A phenylalanine, flanked on its helix by an isoleucine and a methionine, is the most distinctive residue of the site examined here on the nucleoside diphosphate kinase regulator from Betaproteobacteria. Together they form a hydrophobic patch with acidic and basic side chains around its rim.

The target sequence is: MRSDYIIMGDADFIRLMALNPEPQLRAELEGAVVMATSAVPAGVVTLNSRVRYIDDATGVSREIVIVYPTEADAAAGKVSVLAPVGSALIGLSVGEQIDWTFPDGRRIRLRVEDVLTDA

The starting design is an 86-residue minibinder: SREEQARRLVEFARELVRRLDEEGPKAAIEYMKEQVPRLPPEQAELRSALEAIVRILEEDYGKPGQEAFVRQLLRSVARRLERLAQ

Modelled complex:
């Protein structure tokens, strides 16, 4: 079962709110538990996290880095936090899953397998 | 100077929290509206971000069920200002 809220550091929270995010992400941010960036637990998906996730419909595991929009680079696996997958995963903890609806009405279910911390 | 800019950011952060705690969210928002345009050119990205935040605060202030969110957002701004001053 997913928590009723996402977890976020204060620096990321301000940066994301200032982007005027679409209503679905905005609603997640409005319910977020916000704390000092240094207090965010290691297993939480944050900006610049390398995240491994599963698409439940296909069983396919993928690995991306969630980044600020100007840093997006599909060839390098860097996905904007404003893109659907990035928005769906930000603030989730390892083991959590979420249903996300794309603008065209298509729905996916993603589950966080791991948040990989580089030194 | 960089030290003077840092001092101003700390003062901004502290007065924002003081107004929020002692006078309420409306007073804090009005103070923020006064200070954000006065940020120096070196802080242009911060200025743009905080201008967007002010619009959100003005829209949501006073709405039922939004007080916790508004207070959390104002406190997050203050924390960000203090961290930038470091």
């Amino acid at each position: 079962m997913r928590s009723d809220y996402i977890i976020m550091g204060d620096a990321d929270f301000i940066r994301l709110m200032a982007l005027n995010p679409e209503p679905q992400l905005r609603a997640e941010l409005e319910g977020a538990v916000v704390m000092a960036t240094s207090a965010v637990p290691a297993g939480v998906v944050t900006l610049n996290s390398r995240v491994r996730y599963i698409d439940d419909a296909t069983g396919v595991s993928r690995e991306i880095v969630i980044v600020y929009p100007t840093e997006a680079d599909a060839a390098a696996g860097k996905v904007s936090v404003l893109a659907p997958v990035g928005s769906a995963l930000i603030g989730l903890s390892v083991g959590e899953q979420i249903d996300w609806t794309f603008p065209d009405g298509r729905r996916i279910r993603l589950r966080v397998e791991d948040v990989l911390t580089d030194a | 100077s960089r030290e003077e800019q840092a001092r101003r950011l700390v003062e901004f952060a502290r007065e924002l929290v003081r107004r929020l705690d002692e006078e309420g969210p409306k007073a804090a928002i009005e103070y923020m509206k006064e200070q954000v345009p006065r940020l120096p050119p070196e802080q242009a990205e911060l200025r743009s971000a905080l201008e967007a935040i002010v619009r959100i605060l003005e829209e949501d202030y006073g709405k039922p069920g939004q007080e916790a969110f508004v207070r959390q957002l104002l406190r997050s701004v203050a924390r960000r200002l203090e961290r930038l001053a470091q």

The binder meets the patch with its third and fourth helices. All structures are computed, and every statement about binding is a prediction drawn from a modeled interface, with nothing measured.

The first round, A52E in the binder's third helix, is predicted to impair binding. The alanine rests against target A18, whereas the glutamate variant has no reliable bound arrangement. A longer, charged side chain probably fits poorly at such close quarters, and the starting design remains the current lead.

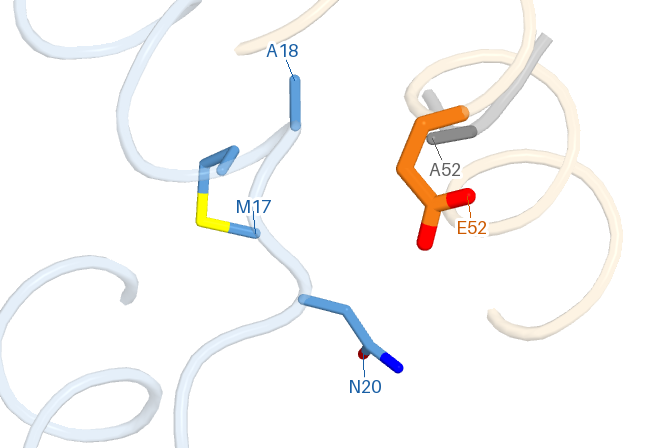
A52E is shown near target M17, A18 and N20, with the old side chain gray, the new one orange and target residues blue. Throughout, dashed lines are the polar contacts of just the one model drawn; a bond that most other predictions lack is treated as absent in the text.

With F69N, in the fourth helix, predicted binding is weaker. The phenylalanine lies across target F13, M17 and E30, a surface that a small polar amide is unlikely to cover. The variant cannot be placed with confidence and is set aside.

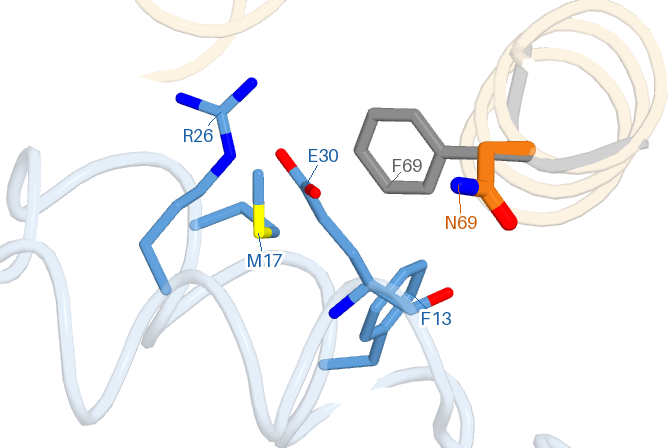
F69N, laid onto the earlier design's pose, is shown with target F13, M17, R26 and E30.

D60S, in the third helix, underperforms in silico. The aspartate forms a salt bridge with target R26, although it also lies near the like-charged E30. Serine leaves the binding mode uncertain, suggesting that the bridge outweighs the repulsion in this design.

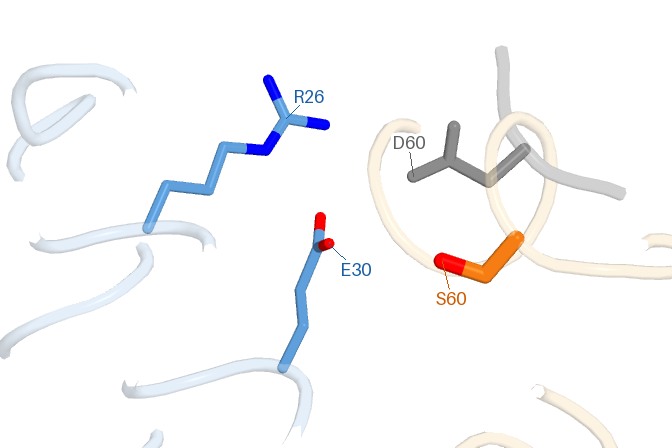
D60S appears beside target R26 and E30.

A49E, also in the third helix, is predicted to improve binding. Alanine only grazes target A18, while the longer glutamate settles against it, presumably through its methylene groups. Elsewhere, binder R80 comes to rest on target I14, near the like-charged R15, so the benefit may extend beyond the changed residue. This variant becomes the current lead.

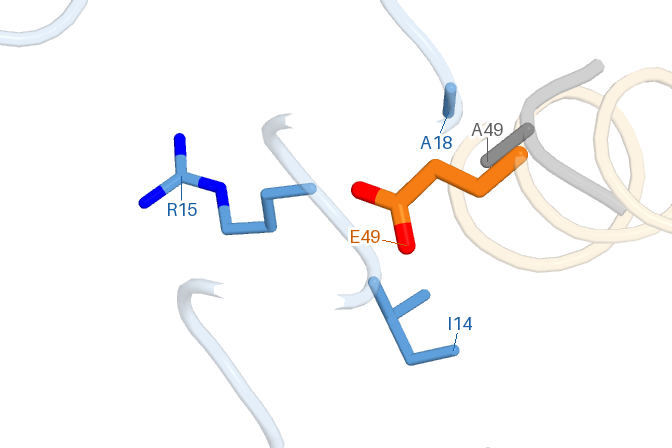
A49E is drawn with target I14, R15 and A18.

Repeated with E49 in place, D60S leaves predicted binding about the same. Serine gives up the salt bridge and merely brushes target R26, but it also escapes the repulsion from E30. The interface may now depend less on that bridge, a reminder that one change can behave differently in different backgrounds. The current lead keeps D60.

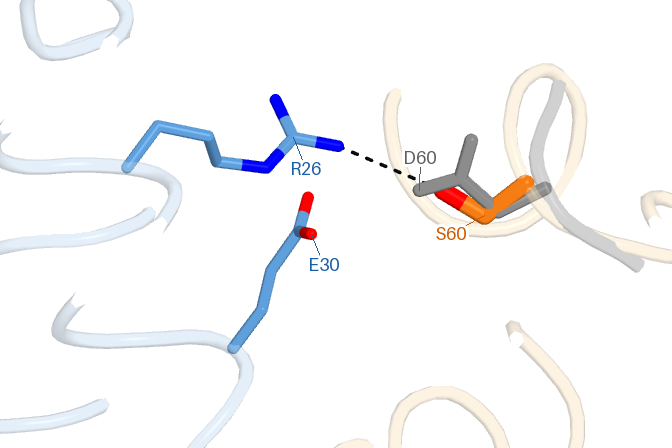
D60S is shown again with target R26 and E30.

The F69L variant is predicted to bind far more weakly. Leucine is hydrophobic, yet no dependable complex emerges when it replaces the ring that spans target F13, M17 and E30. Nonpolar character alone appears insufficient here.

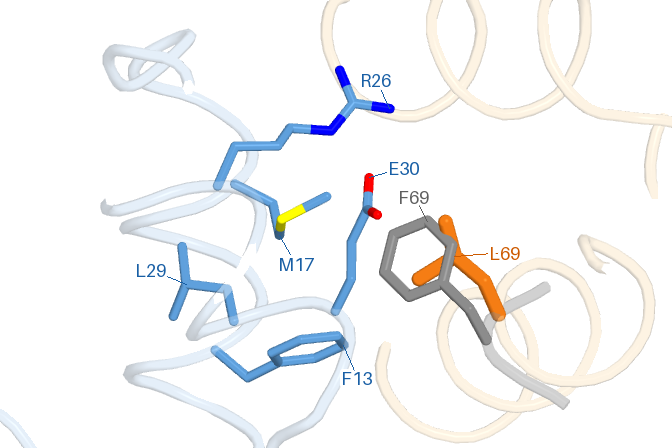
F69L is pictured among target F13, M17, R26, L29 and E30.

F69E is predicted to weaken binding greatly, and the variant finds no well-defined position on the target. Besides removing the ring, the change would bring a carboxylate close to the target's nonpolar F13 and M17 and its acidic E30, which plausibly adds both a desolvation cost and repulsion.

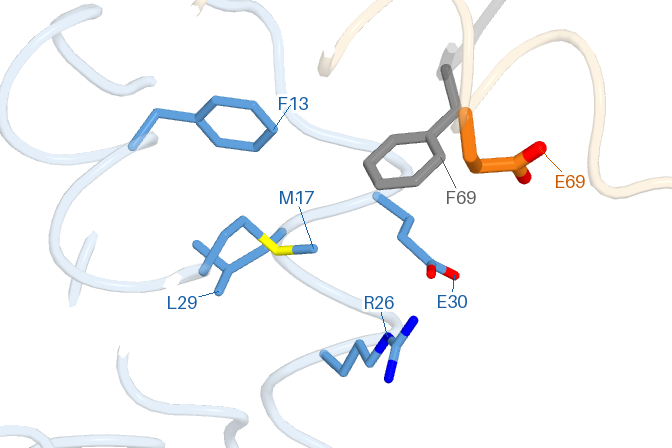
Target F13, M17, R26, L29 and E30 are drawn around F69E.

F69Y underperforms in silico by a wide margin. Tyrosine retains the ring and adds only a hydroxyl, which may lack room or a hydrogen-bonding partner where phenylalanine meets the target. The modeled complex is too uncertain to confirm either explanation.

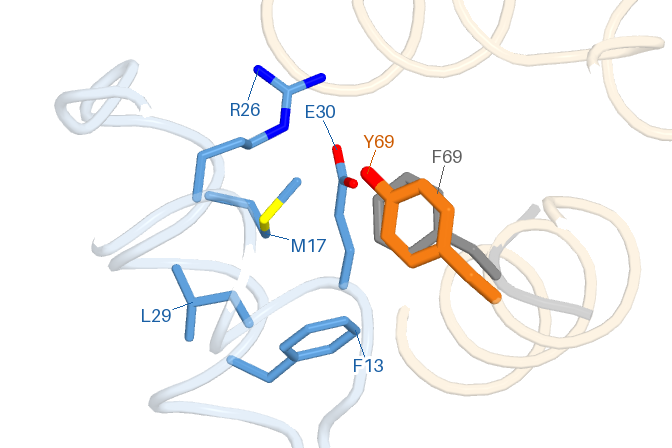
F69Y is seen with target F13, M17, R26, L29 and E30.

R79K, farther along the fourth helix, is predicted to impair binding. Arginine both lies against target D10 and forms a salt bridge with it, whereas lysine scarcely reaches it. Since the positive charge is preserved, the length and broad guanidinium group of arginine are probably what matter.

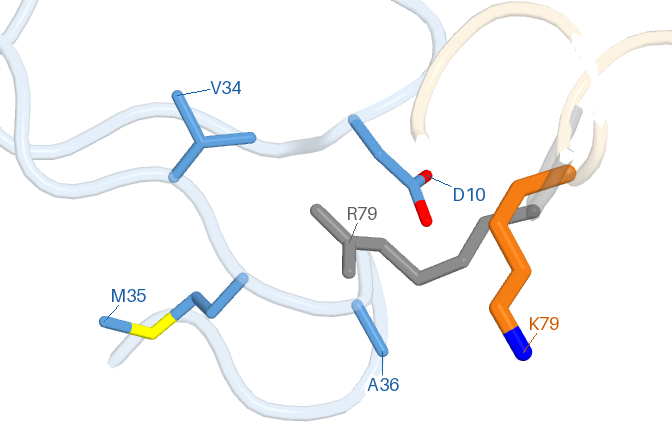
R79K appears with target D10, V34, M35 and A36.

Predicted binding is much weaker with F69V, which yields no trustworthy placement. Short, branched valine probably cannot reach across target F13, M17 and E30 as phenylalanine does, and it is also a relatively poor helix former.

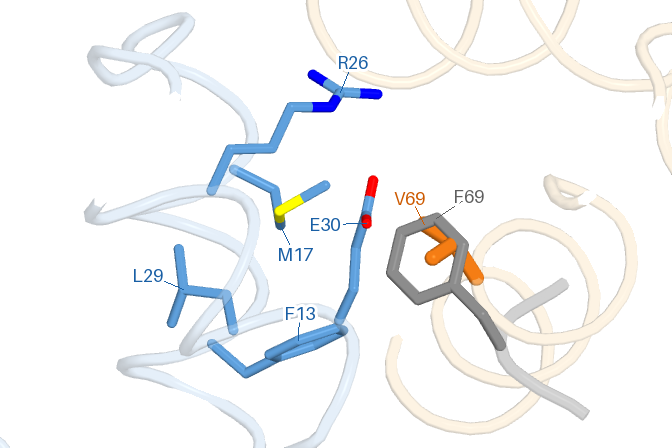
F69V is shown alongside target F13, M17, R26, L29 and E30.

L73Q, in the fourth helix, is predicted to impair binding severely. Leucine presses against the ring of target F13, and with glutamine the bound arrangement is unresolved. The side chains are broadly similar in size, so the likely cost is a polar amide in a hydrophobic contact.

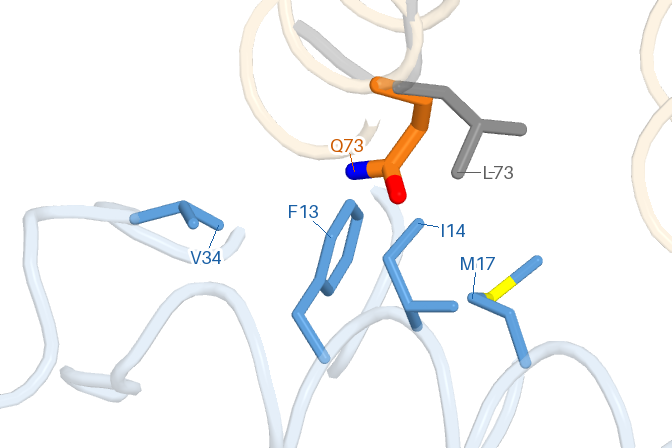
L73Q, superposed on the earlier design's pose, is shown with target F13, I14, M17 and V34.

One helical turn onward, the S76M variant is predicted to bind more weakly. Methionine keeps serine's contacts with target F13 and I14 and extends to V34. However, binder F69 loses contact with target F13, and binder Q72 loses both its packing and its backbone hydrogen bond with target V34. The larger side chain seems to gain its contact at its neighbors' expense.

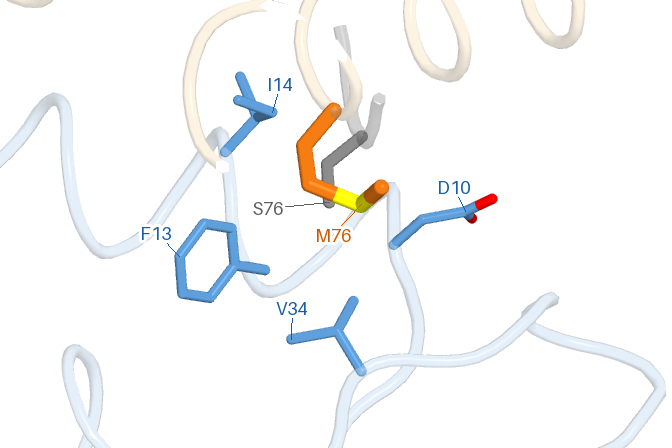
S76M is drawn with target D10, F13, I14 and V34.

Q72E, in the same helix, is predicted to weaken binding. In the current lead, glutamine hydrogen-bonds to the backbone of target A32 and V34. Glutamate still leans on V34 but makes neither bond, probably because a carboxylate cannot donate hydrogen bonds as an amide can.

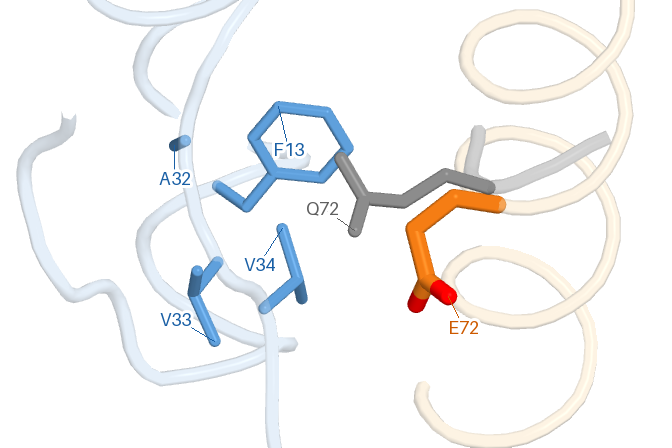
Q72E is shown next to target F13, A32, V33 and V34.

S76A makes little difference to predicted binding. Alanine touches target F13 and I14 just as serine does. Taken with the methionine result, this suggests that small size matters more here than the hydroxyl. Serine is retained.

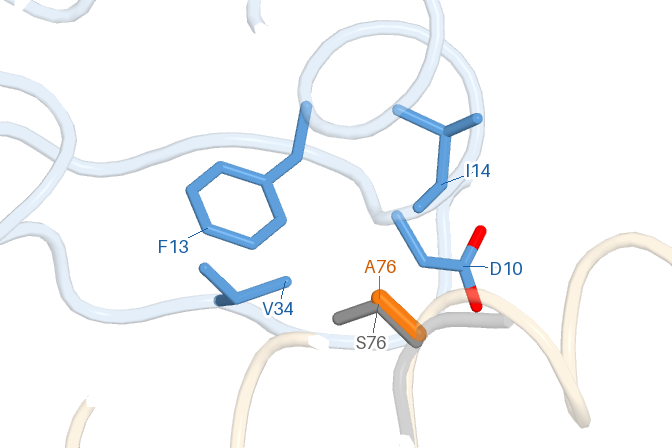
Target D10, F13, I14 and V34 are pictured with S76A.

A52W, back in the third helix, is predicted to weaken binding sharply. The alanine's contact with target A18 gives way to a complex that cannot be modeled with confidence. As with glutamate, the simplest inference is a shortage of room. The current lead still carries A49E alone.

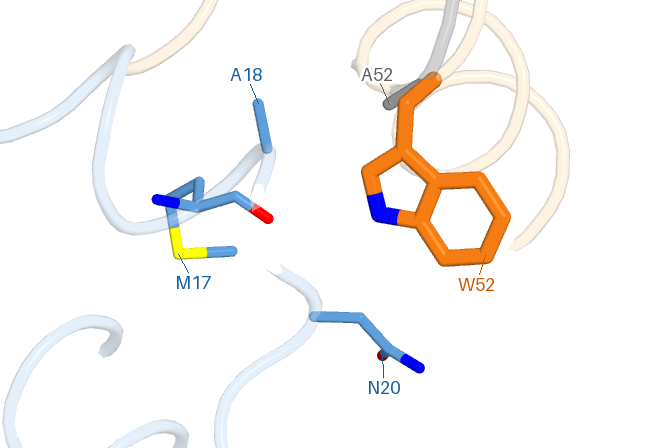
A52W appears near target M17, A18 and N20.

R80Y, in the fourth helix, outperforms the current lead in silico. Arginine contacts target I14 but holds its positive charge near R15. Tyrosine preserves the I14 contact and also covers target A11, so both added packing and relief of repulsion may contribute. The change is carried forward.

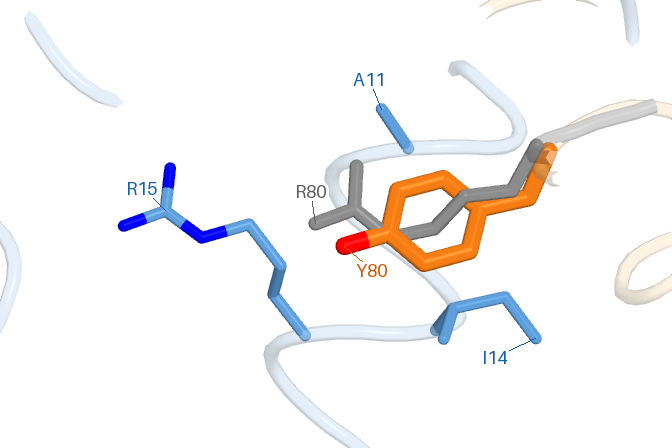
R80Y is shown with target A11, I14 and R15.

With R83E, near the end of the fourth helix, predicted binding is stronger. Arginine rests on target T37 and hydrogen-bonds to it, while glutamate bonds to both its side chain and its backbone, despite lying near the acidic target D10. Binder I53 also gains contact with target I14, and binder S76 forms a hydrogen bond to target D10, although binder Q72 loses its bond to the backbone of target A32. The gains apparently outweigh these costs, and the change is kept.

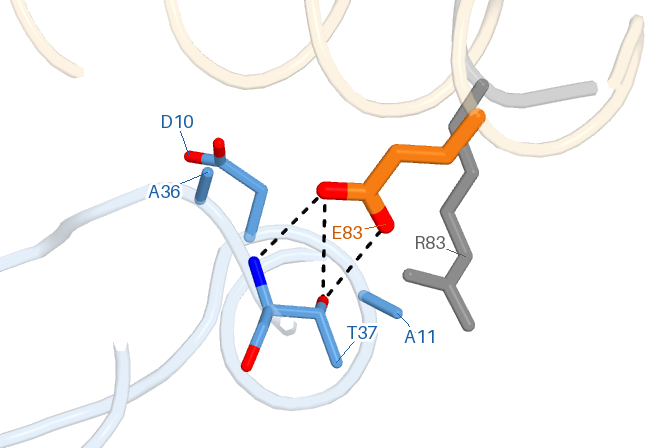
R83E is drawn beside target D10, A11, A36 and T37.

The best design overall combines A49E, R80Y and R83E. It has a confidently modeled interface and is predicted to bind far more tightly than the starting design.

Its sequence is: SREEQARRLVEFARELVRRLDEEGPKAAIEYMKEQVPRLPPEQAELRSELEAIVRILEEDYGKPGQEAFVRQLLRSVARYLEELAQ

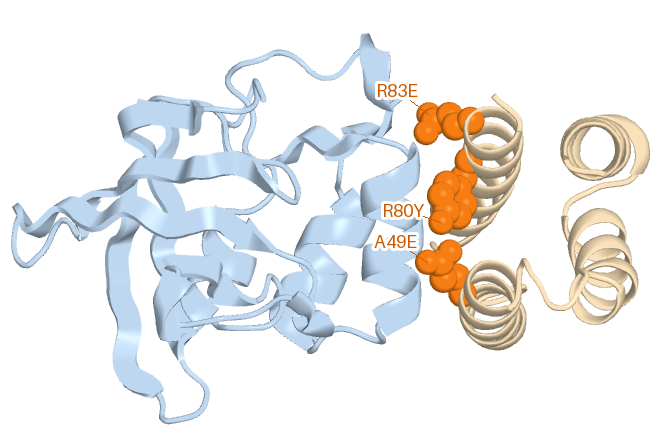
The final complex is shown with the target pale blue, the binder pale orange and the side chains changed by A49E, R80Y and R83E as orange spheres.

Against this target, the predictions favor a closely fitted nonpolar center. Binder I53, I56, F69, L73 and V77 together cover target F13, I14, M17 and A18. Phenylalanine is preferred at binder position 69 over every alternative tried, including leucine and tyrosine, and position 73 favors leucine over polar glutamine. Small side chains suit the close approaches, with alanine at 52 and serine or alanine at 76.

Around the rim, the predictions favor glutamate at binder position 49, which in the final model meets target A18 and forms a salt bridge with R15. They also favor arginine at 79 for target D10, tyrosine at 80 over target A11 and I14, and glutamate at 83 to accept hydrogen bonds from target T37. Glutamine is preferred to glutamate at 72, although only its packing against target V34 persists in the final model, and the value of aspartate at 60 depends on the background. The changes to avoid, on these predictions, are those that add bulk at 52 or 76, bring polarity into the center, or replace F69 or R79 on the strength of chemical resemblance alone.